User: A leucine at the end of a target helix meets three residues of my starting nanobody. The target is a bacterial STAS-like domain-containing protein.

Target sequence: MVIKIKDLVGRCYSNEDGKIIFDVLNSALNNEKMIILSFKDVDSITSSFTNTAFIELLHEFDYDFIKKNLRIVDSNKYINGMIKDRFTFEVNRINQNKLVLV

Starting nanobody: EVQLVESGGGLVQAGGSLRLSCAASGSISSVFAIGWYRQAPGKQRVVVASIFEDGTTTYSNSVKGRFTISRDNAKNTVYLQMNSLKPEDTAVYYCWLLGYSSSAYWGQGTQVTVSS

Folding the sequences together gives this model.
Amino acid sequence: MVIKIKDLVGRCYSNEDGKIIFDVLNSALNNEKMIILSFKDVDSITSSFTNTAFIELLHEFDYDFIKKNLRIVDSNKYINGMIKDRFTFEVNRINQNKLVLV
Amino acid sequence: EVQLVESGGGLVQAGGSLRLSCAASGSISSVFAIGWYRQAPGKQRVVVASIFEDGTTTYSNSVKGRFTISRDNAKNTVYLQMNSLKPEDTAVYYCWLLGYSSSAYWGQGTQVTVSS
């Protein structure tokens, strides 16, 4: 399944924009099939959008599962960097909390 | 601009069946996805089943094999056939419709109660 972000939201700025994308991905990732998410015609995203659309998926799915089942295409280095840095930060924060509780 | 009206909820014994309906009305030009979420008391709203514009259906693991989502395009109506119901299926079931250009809509919800 291919999902074009620009078809669903006008911009990738607000938490409300992010919530629309989150709800789509949360539904689609319950599938056994890879999801292709296209950033065609999107030149930038915010941290608010990124956290709501993508980082919140960690409440429902492991990062390994997200990496295997969600493929991003038609993006740029800024968009890729924002998403990767936010995931890396949150995954590290979660892992540090687990070690503290031991 | 779009209104979603759920029906078909109620009280049913475990092992029973219900069929939920969601009728969409208003200015409906294109539907990207339509489906069902549910919210149990004190819990977050979670996905149950969806139909995407390409005909792809998705189901949460907890309902696979028991629930079937279907759509009647002529009536702008989506159905959720719920079989082999369990007490864990007790929730308010919300219809959800996603169009294009930031168009997302939710129904008012219909209560489903499954007794032991």

How does the binder sit?

Expert: Its CDR1 and CDR3 gather around that leucine, target L8, while CDR2 and the framework cover the helix carrying target D23, V24 and S27. Numbering is sequential along each chain, not an antibody scheme. Every structure and outcome here is computed, and none is measured.

User: In the first trial, does binding get better or worse with T57→E in CDR2 and S102→R in CDR3?

Expert: Most likely neither, by prediction, so the start remains the parent sequence. R102 keeps serine's backbone bond to target L8 and trades a hydrogen bond to G10 for a salt bridge with D17 and contact with V9 and I20. E57 loses a faint touch on target N31. Gains and losses may cancel.

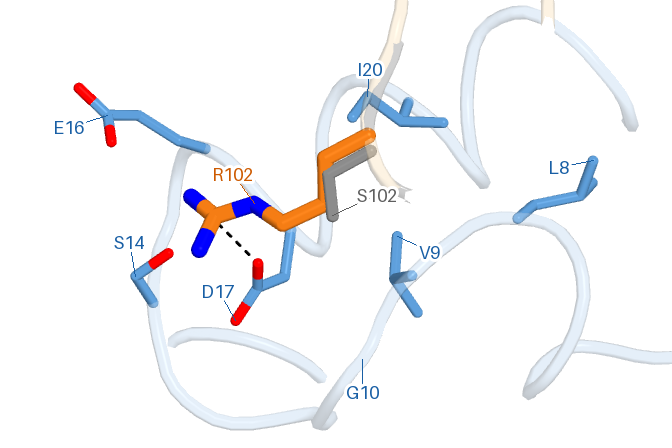
S102→R, with the old side chain gray, the new one orange, and target residues including L8, G10 and D17 blue. Here and below, any dashes link polar atoms that lie close in one sampled model; the text goes by what most predictions agree on, which may be fewer bonds.

User: Are S50→N in CDR2 and S101→Q in CDR3 likely to make the binder stickier?

Expert: Yes, it is predicted to be stickier, and both edits enter the parent sequence. N50 keeps the hydrogen bond to target S27 and now also rests against it. Q101 retains the backbone bond to target D7, while binder T58 loses its bond to the S27 backbone. Closer packing may help, but neither edit is isolated.

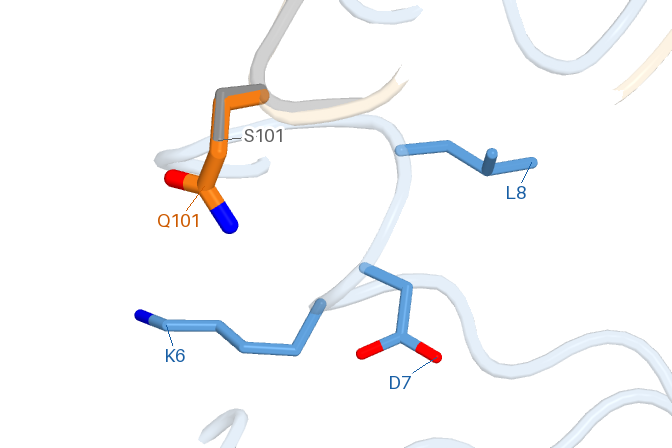
S101→Q beside target K6, D7 and L8.

User: Do F52→R in CDR2 and L98→D in CDR3 strengthen the hold?

Expert: No, predicted binding gets much weaker, and no reliable placement emerges. In the parent, F52 covers target M1, S27 and A28, and L98 meets target L8 and I20. Both edits bring charge to largely nonpolar surfaces, probably at the cost of stripping away its water.

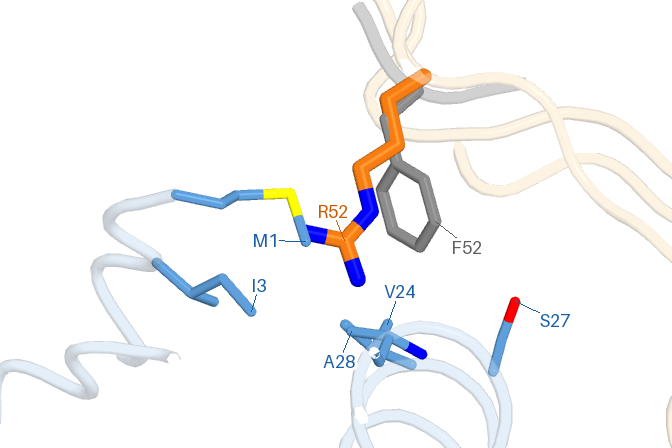
F52→R overlaid on the parent's pose, near target M1, S27 and A28.

User: Is binding preserved, improved or reduced following G99→F and S102→Y in CDR3?

Expert: Greatly reduced in the prediction, with the binder's position uncertain. G99 only grazes target L8, while S102 bonds to the backbone of target L8 and G10. Two added rings may crowd the loop, or it may need glycine's flexibility.

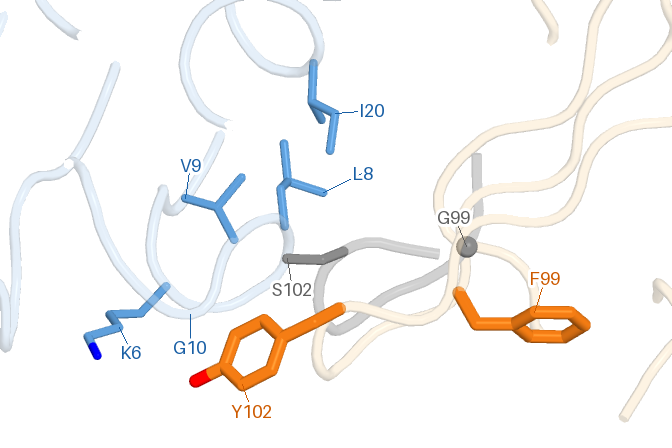
G99→F and S102→Y near target L8, V9 and G10.

User: Does binding get better or worse with S102→N alone?

Expert: Better, the prediction says, and N102 joins the parent sequence. It keeps serine's bonds to target L8 and G10, adds a hydrogen bond to D17, and nestles against V9 and I20. Binder Q101 also gains a backbone bond to target L8. The amide seems to have the length and polarity to bridge G10 and D17.

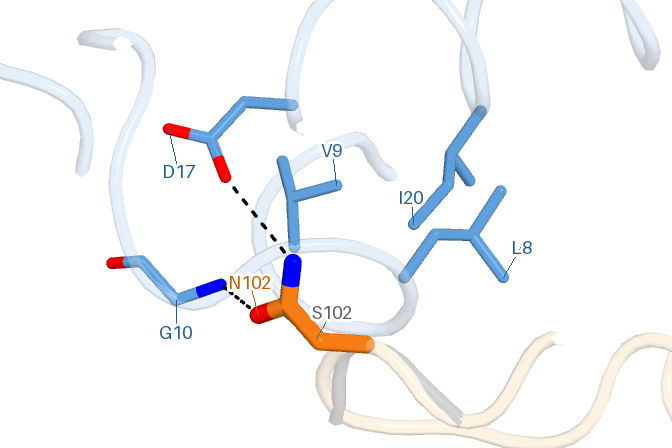
S102→N among target L8, V9, G10, D17 and I20.

User: Are F32→L in CDR1 and Y100→R in CDR3 likely to make it stickier?

Expert: No, it is expected to be far less sticky, with no dependable bound arrangement. The parent's F32 lies against target I3, L8 and V24, and its Y100 against target D7 and L8. Removing both rings may leave L8 poorly covered.

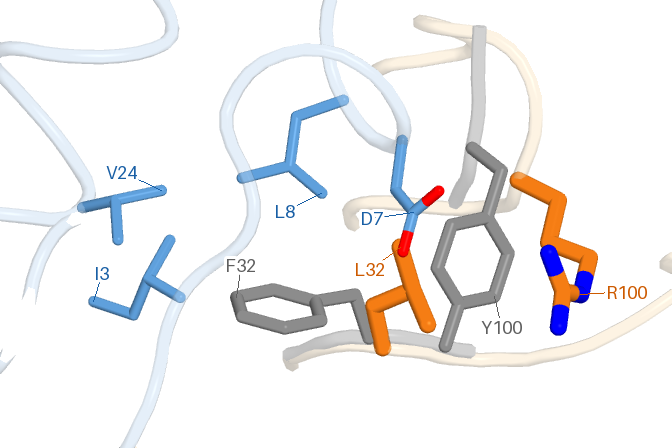
F32→L and Y100→R overlaid on the parent's pose, near target I3, D7, L8 and V24.

User: Does Y100→E strengthen the hold?

Expert: No, computed binding weakens sharply and the docking becomes uncertain. Glutamate replaces the ring lying on target D7 and L8 with a negative charge that D7 would plausibly repel.

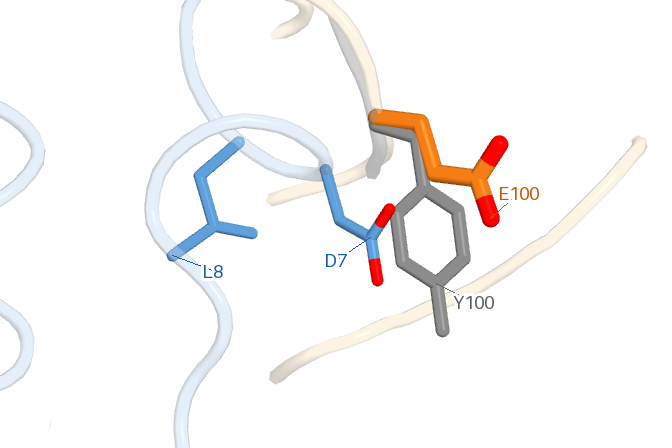
Y100→E beside target D7 and L8.

User: Is binding preserved, improved or reduced following N102→V?

Expert: Predicted binding is heavily reduced, without a trustworthy pose. Valine cannot make asparagine's side-chain hydrogen bonds to target G10 and D17, and its branching may also strain the loop.

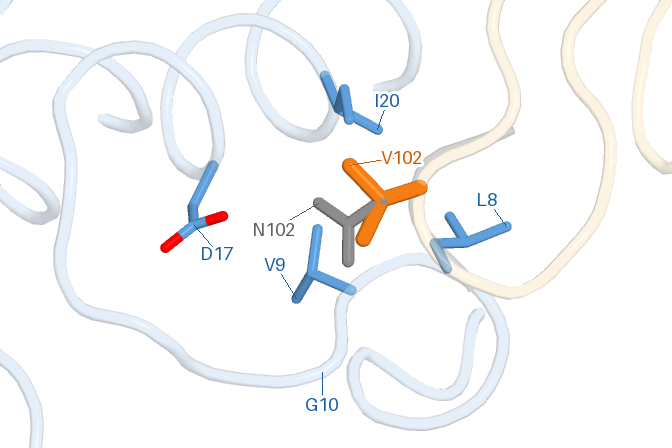
N102→V near target L8, G10 and D17.

User: Does binding get better or worse with N50→W and Y59→F in CDR2?

Expert: Much worse, as modelled. W50 spreads over target D23, V24 and S27 but loses the hydrogen bond to S27. Binder V47 leaves target N26 and S27, and binder Y37 switches from the backbone of target D23 to its side chain. Position 59 skims target N30 either way. Tryptophan's bulk probably displaces its neighbors, though the edits are not separated.

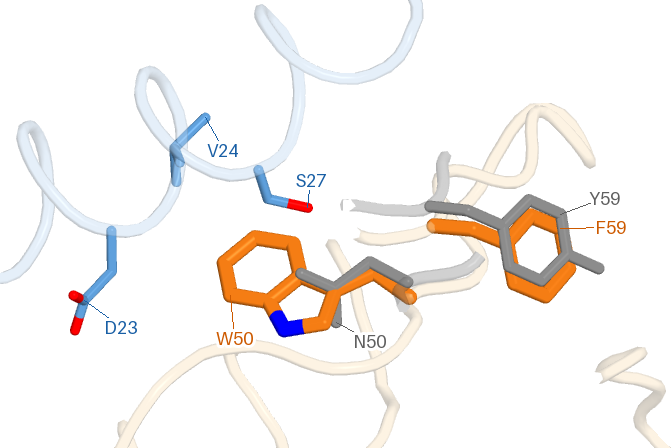
N50→W and Y59→F, with target D23, V24 and S27.

User: Are Y59→H and L98→Y likely to make it stickier?

Expert: No, the prediction is far less sticky, with no convincing placement. Y59 hardly reaches target N30, whereas L98 fits against target L8 and I20. An oversized ring at 98 is the likelier cause, but histidine may contribute.

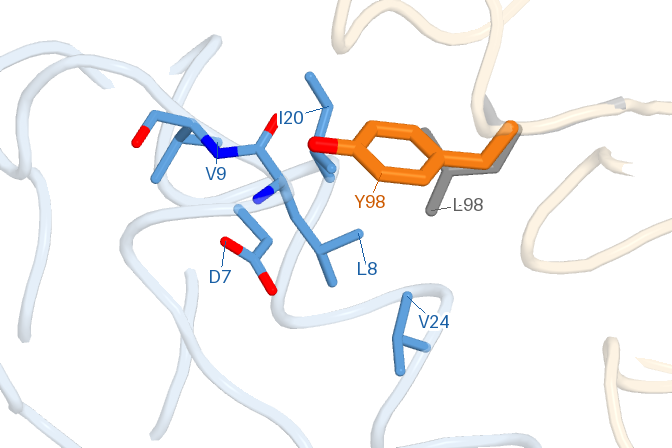
L98→Y overlaid on the parent's pose, near target L8, I20 and V24.

User: Do F32→L and Y59→H strengthen the hold?

Expert: No, the modelled hold is much weaker and the pose unresolved. Leucine may be too small to span target I3, L8 and V24 as F32 does. Y59 makes little contact, but neither edit appears alone, so the cause stays open.

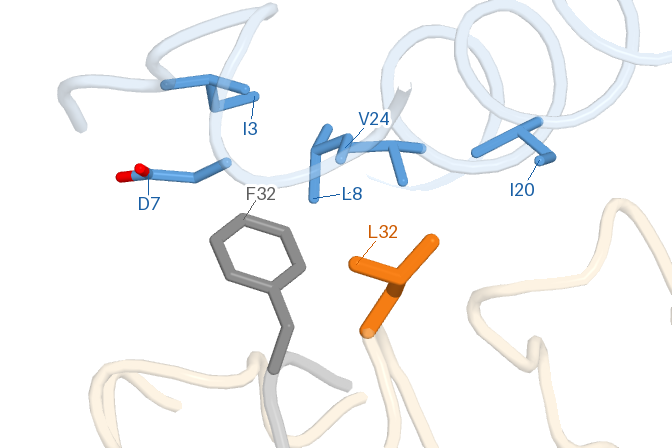
F32→L near target I3, L8 and V24.

User: Is binding preserved, improved or reduced following F32→Y and Y100→R?

Expert: Reduced in the prediction, plainly but not drastically. Y32 keeps target L8 but loses I3 and V24. R100 stays on target D7 and forms a salt bridge there, yet leaves L8, and binder A104 comes off target I20. The charge pair apparently cannot repay the lost nonpolar contact.

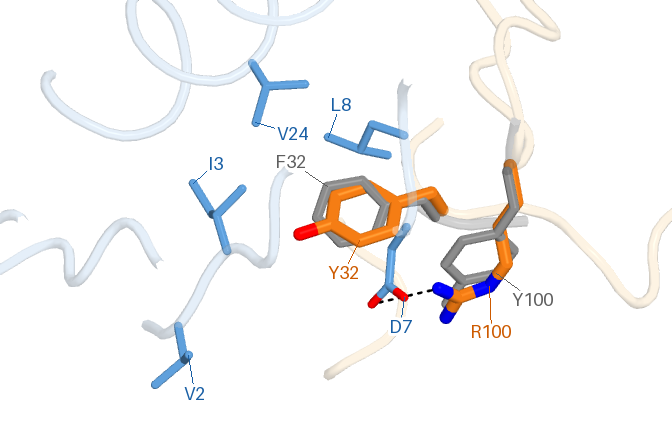
F32→Y and Y100→R near target I3, D7, L8 and V24.

User: Does binding get better or worse with N102→M?

Expert: Far worse, by prediction, and the binder has no settled position. Methionine could suit target V9 and I20, but it lacks the amide that bonds to G10 and D17. As with valine, nonpolar character seems insufficient here.

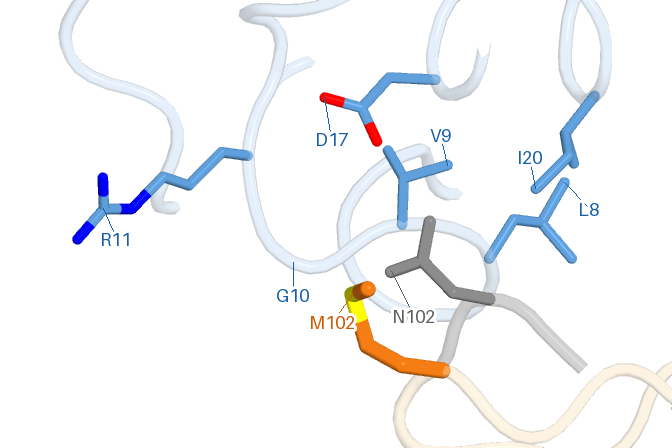
N102→M near target V9, G10, D17 and I20.

User: Is N102→R likely to make it stickier?

Expert: No, it is predicted to be much less sticky. Arginine keeps target L8 and V9 and forms a salt bridge with D17, but loses G10 and I20. Binder Q101 loses its bonds to target K6 and L8, and binder V47 leaves target N26. Arginine looked neutral in place of serine, alongside T57→E, but here it replaces a residue that appears to fit better.

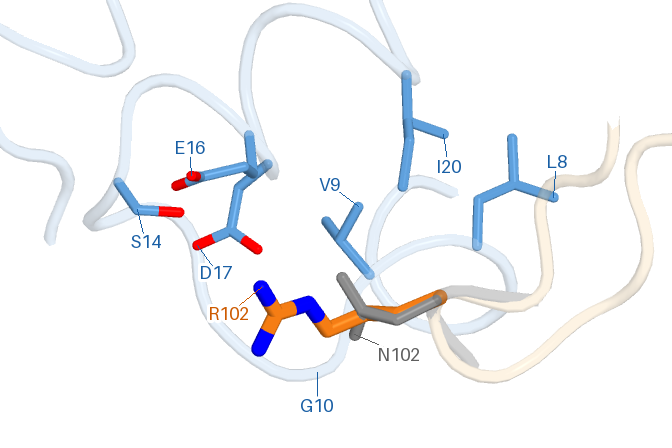
N102→R near target L8, V9, G10 and D17.

User: Do F52→L and Y100→W strengthen the hold?

Expert: No, computed binding falls steeply, leaving no credible pose. Leucine shrinks the side chain over target M1, S27 and A28, while tryptophan enlarges the one on target D7 and L8. Either could spoil the fit.

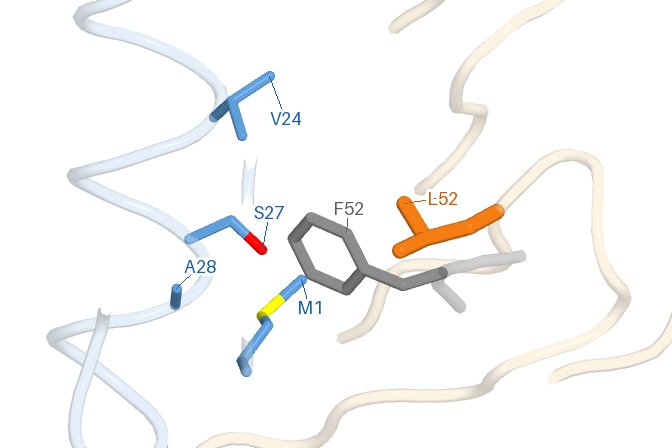
F52→L near target M1, S27 and A28.

User: Is binding preserved, improved or reduced following F32→Y and G99→I?

Expert: Strongly reduced, as predicted, with the docking in doubt. Tyrosine brings a hydroxyl to the nonpolar patch of target I3, L8 and V24. Isoleucine adds bulk where glycine just brushes target L8. Both trials replacing G99 fare badly, though each includes another edit.

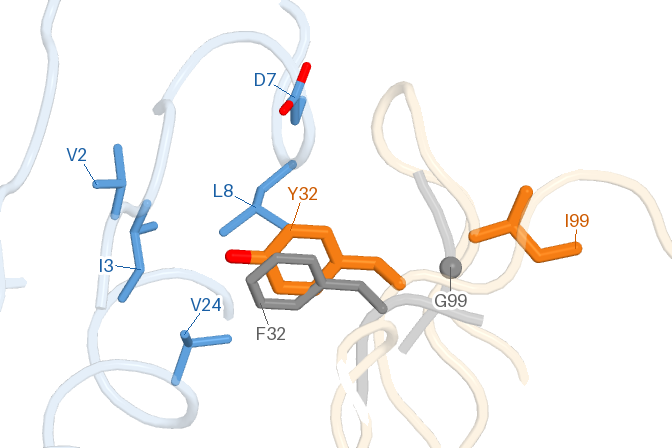
F32→Y and G99→I near target I3, L8 and V24.

User: Does binding get better or worse with F52→Y?

Expert: Much worse in the prediction, with no reliable placement. Only a hydroxyl is added to the ring on target M1, S27 and A28, which suggests that spot has little room or little tolerance for polarity.

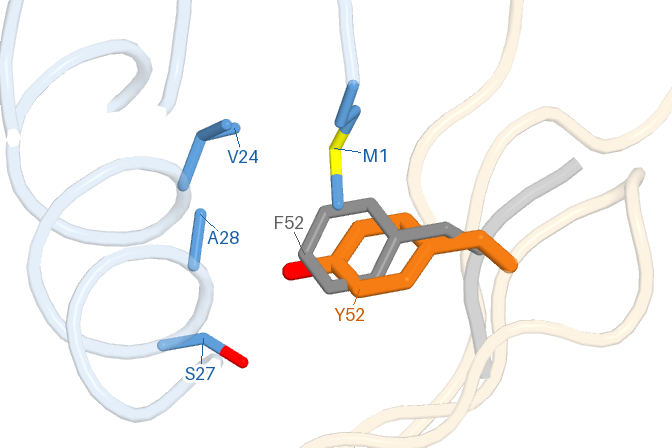
F52→Y overlaid on the parent's pose, near target M1, S27 and A28.

User: Is Y100→H likely to make it stickier?

Expert: No, it is expected to be far less sticky. Histidine stays against target D7 and gains a hydrogen bond to its backbone, but no longer reaches L8. Binder A104 also loses target I20. Again, a polar gain does not seem to replace nonpolar packing.

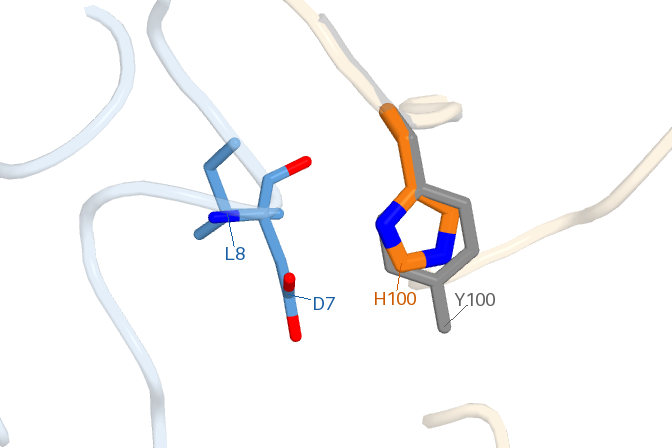
Y100→H beside target D7 and L8.

User: Does F52→H strengthen the hold?

Expert: No, predicted binding is much weaker and the pose uncertain. Histidine offers target M1, S27 and A28 a smaller, more polar ring. Taken with tyrosine, this suggests that the nonpolar face of F52 matters.

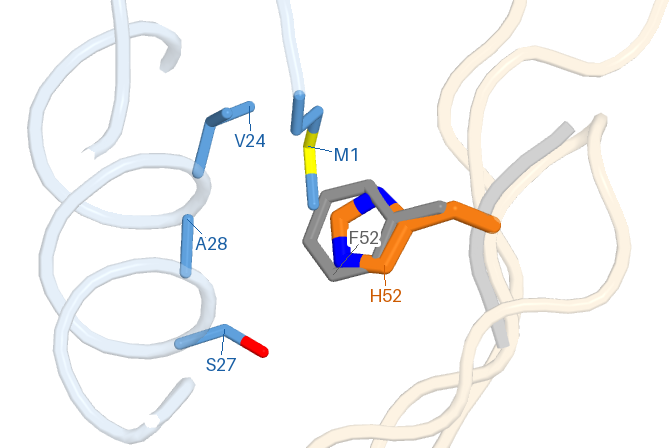
F52→H overlaid on the parent's pose, near target M1, S27 and A28.

User: Which design comes out best?

Expert: The one carrying S50→N, S101→Q and S102→N. It is predicted to bind far better than the start, with moderate confidence in its interface.

Final sequence: EVQLVESGGGLVQAGGSLRLSCAASGSISSVFAIGWYRQAPGKQRVVVANIFEDGTTTYSNSVKGRFTISRDNAKNTVYLQMNSLKPEDTAVYYCWLLGYQNSAYWGQGTQVTVSS

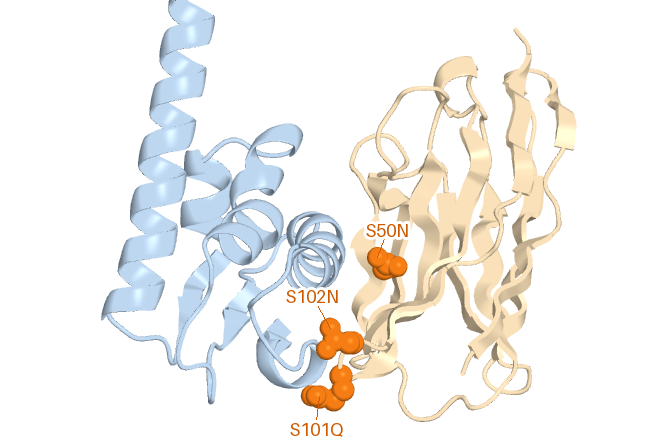
The whole final complex, with the target pale blue, the binder pale orange, and side chains that differ from the start as orange spheres.

User: What does this target want from a binder?

Expert: The predictions favor nonpolar cover around target L8, I20 and V24 from binder F32, L98 and Y100, plus phenylalanine at binder 52 over target M1 and A28. Binder W96 and Y37 meet target D23 throughout the improvement from start to final design.

They also favor compact polar side chains: asparagine at binder 102 linking target G10 and D17, and N50, introduced together with Q101, at target S27. Binder 101 and 102 should keep their backbone bonds to target D7 and L8.

They disfavor polar rings at binder 52, purely nonpolar side chains at 102, and trading packing for a salt bridge. Bulk at binder 50, 98 or 99 also looks unfavorable, though that evidence comes only from paired edits.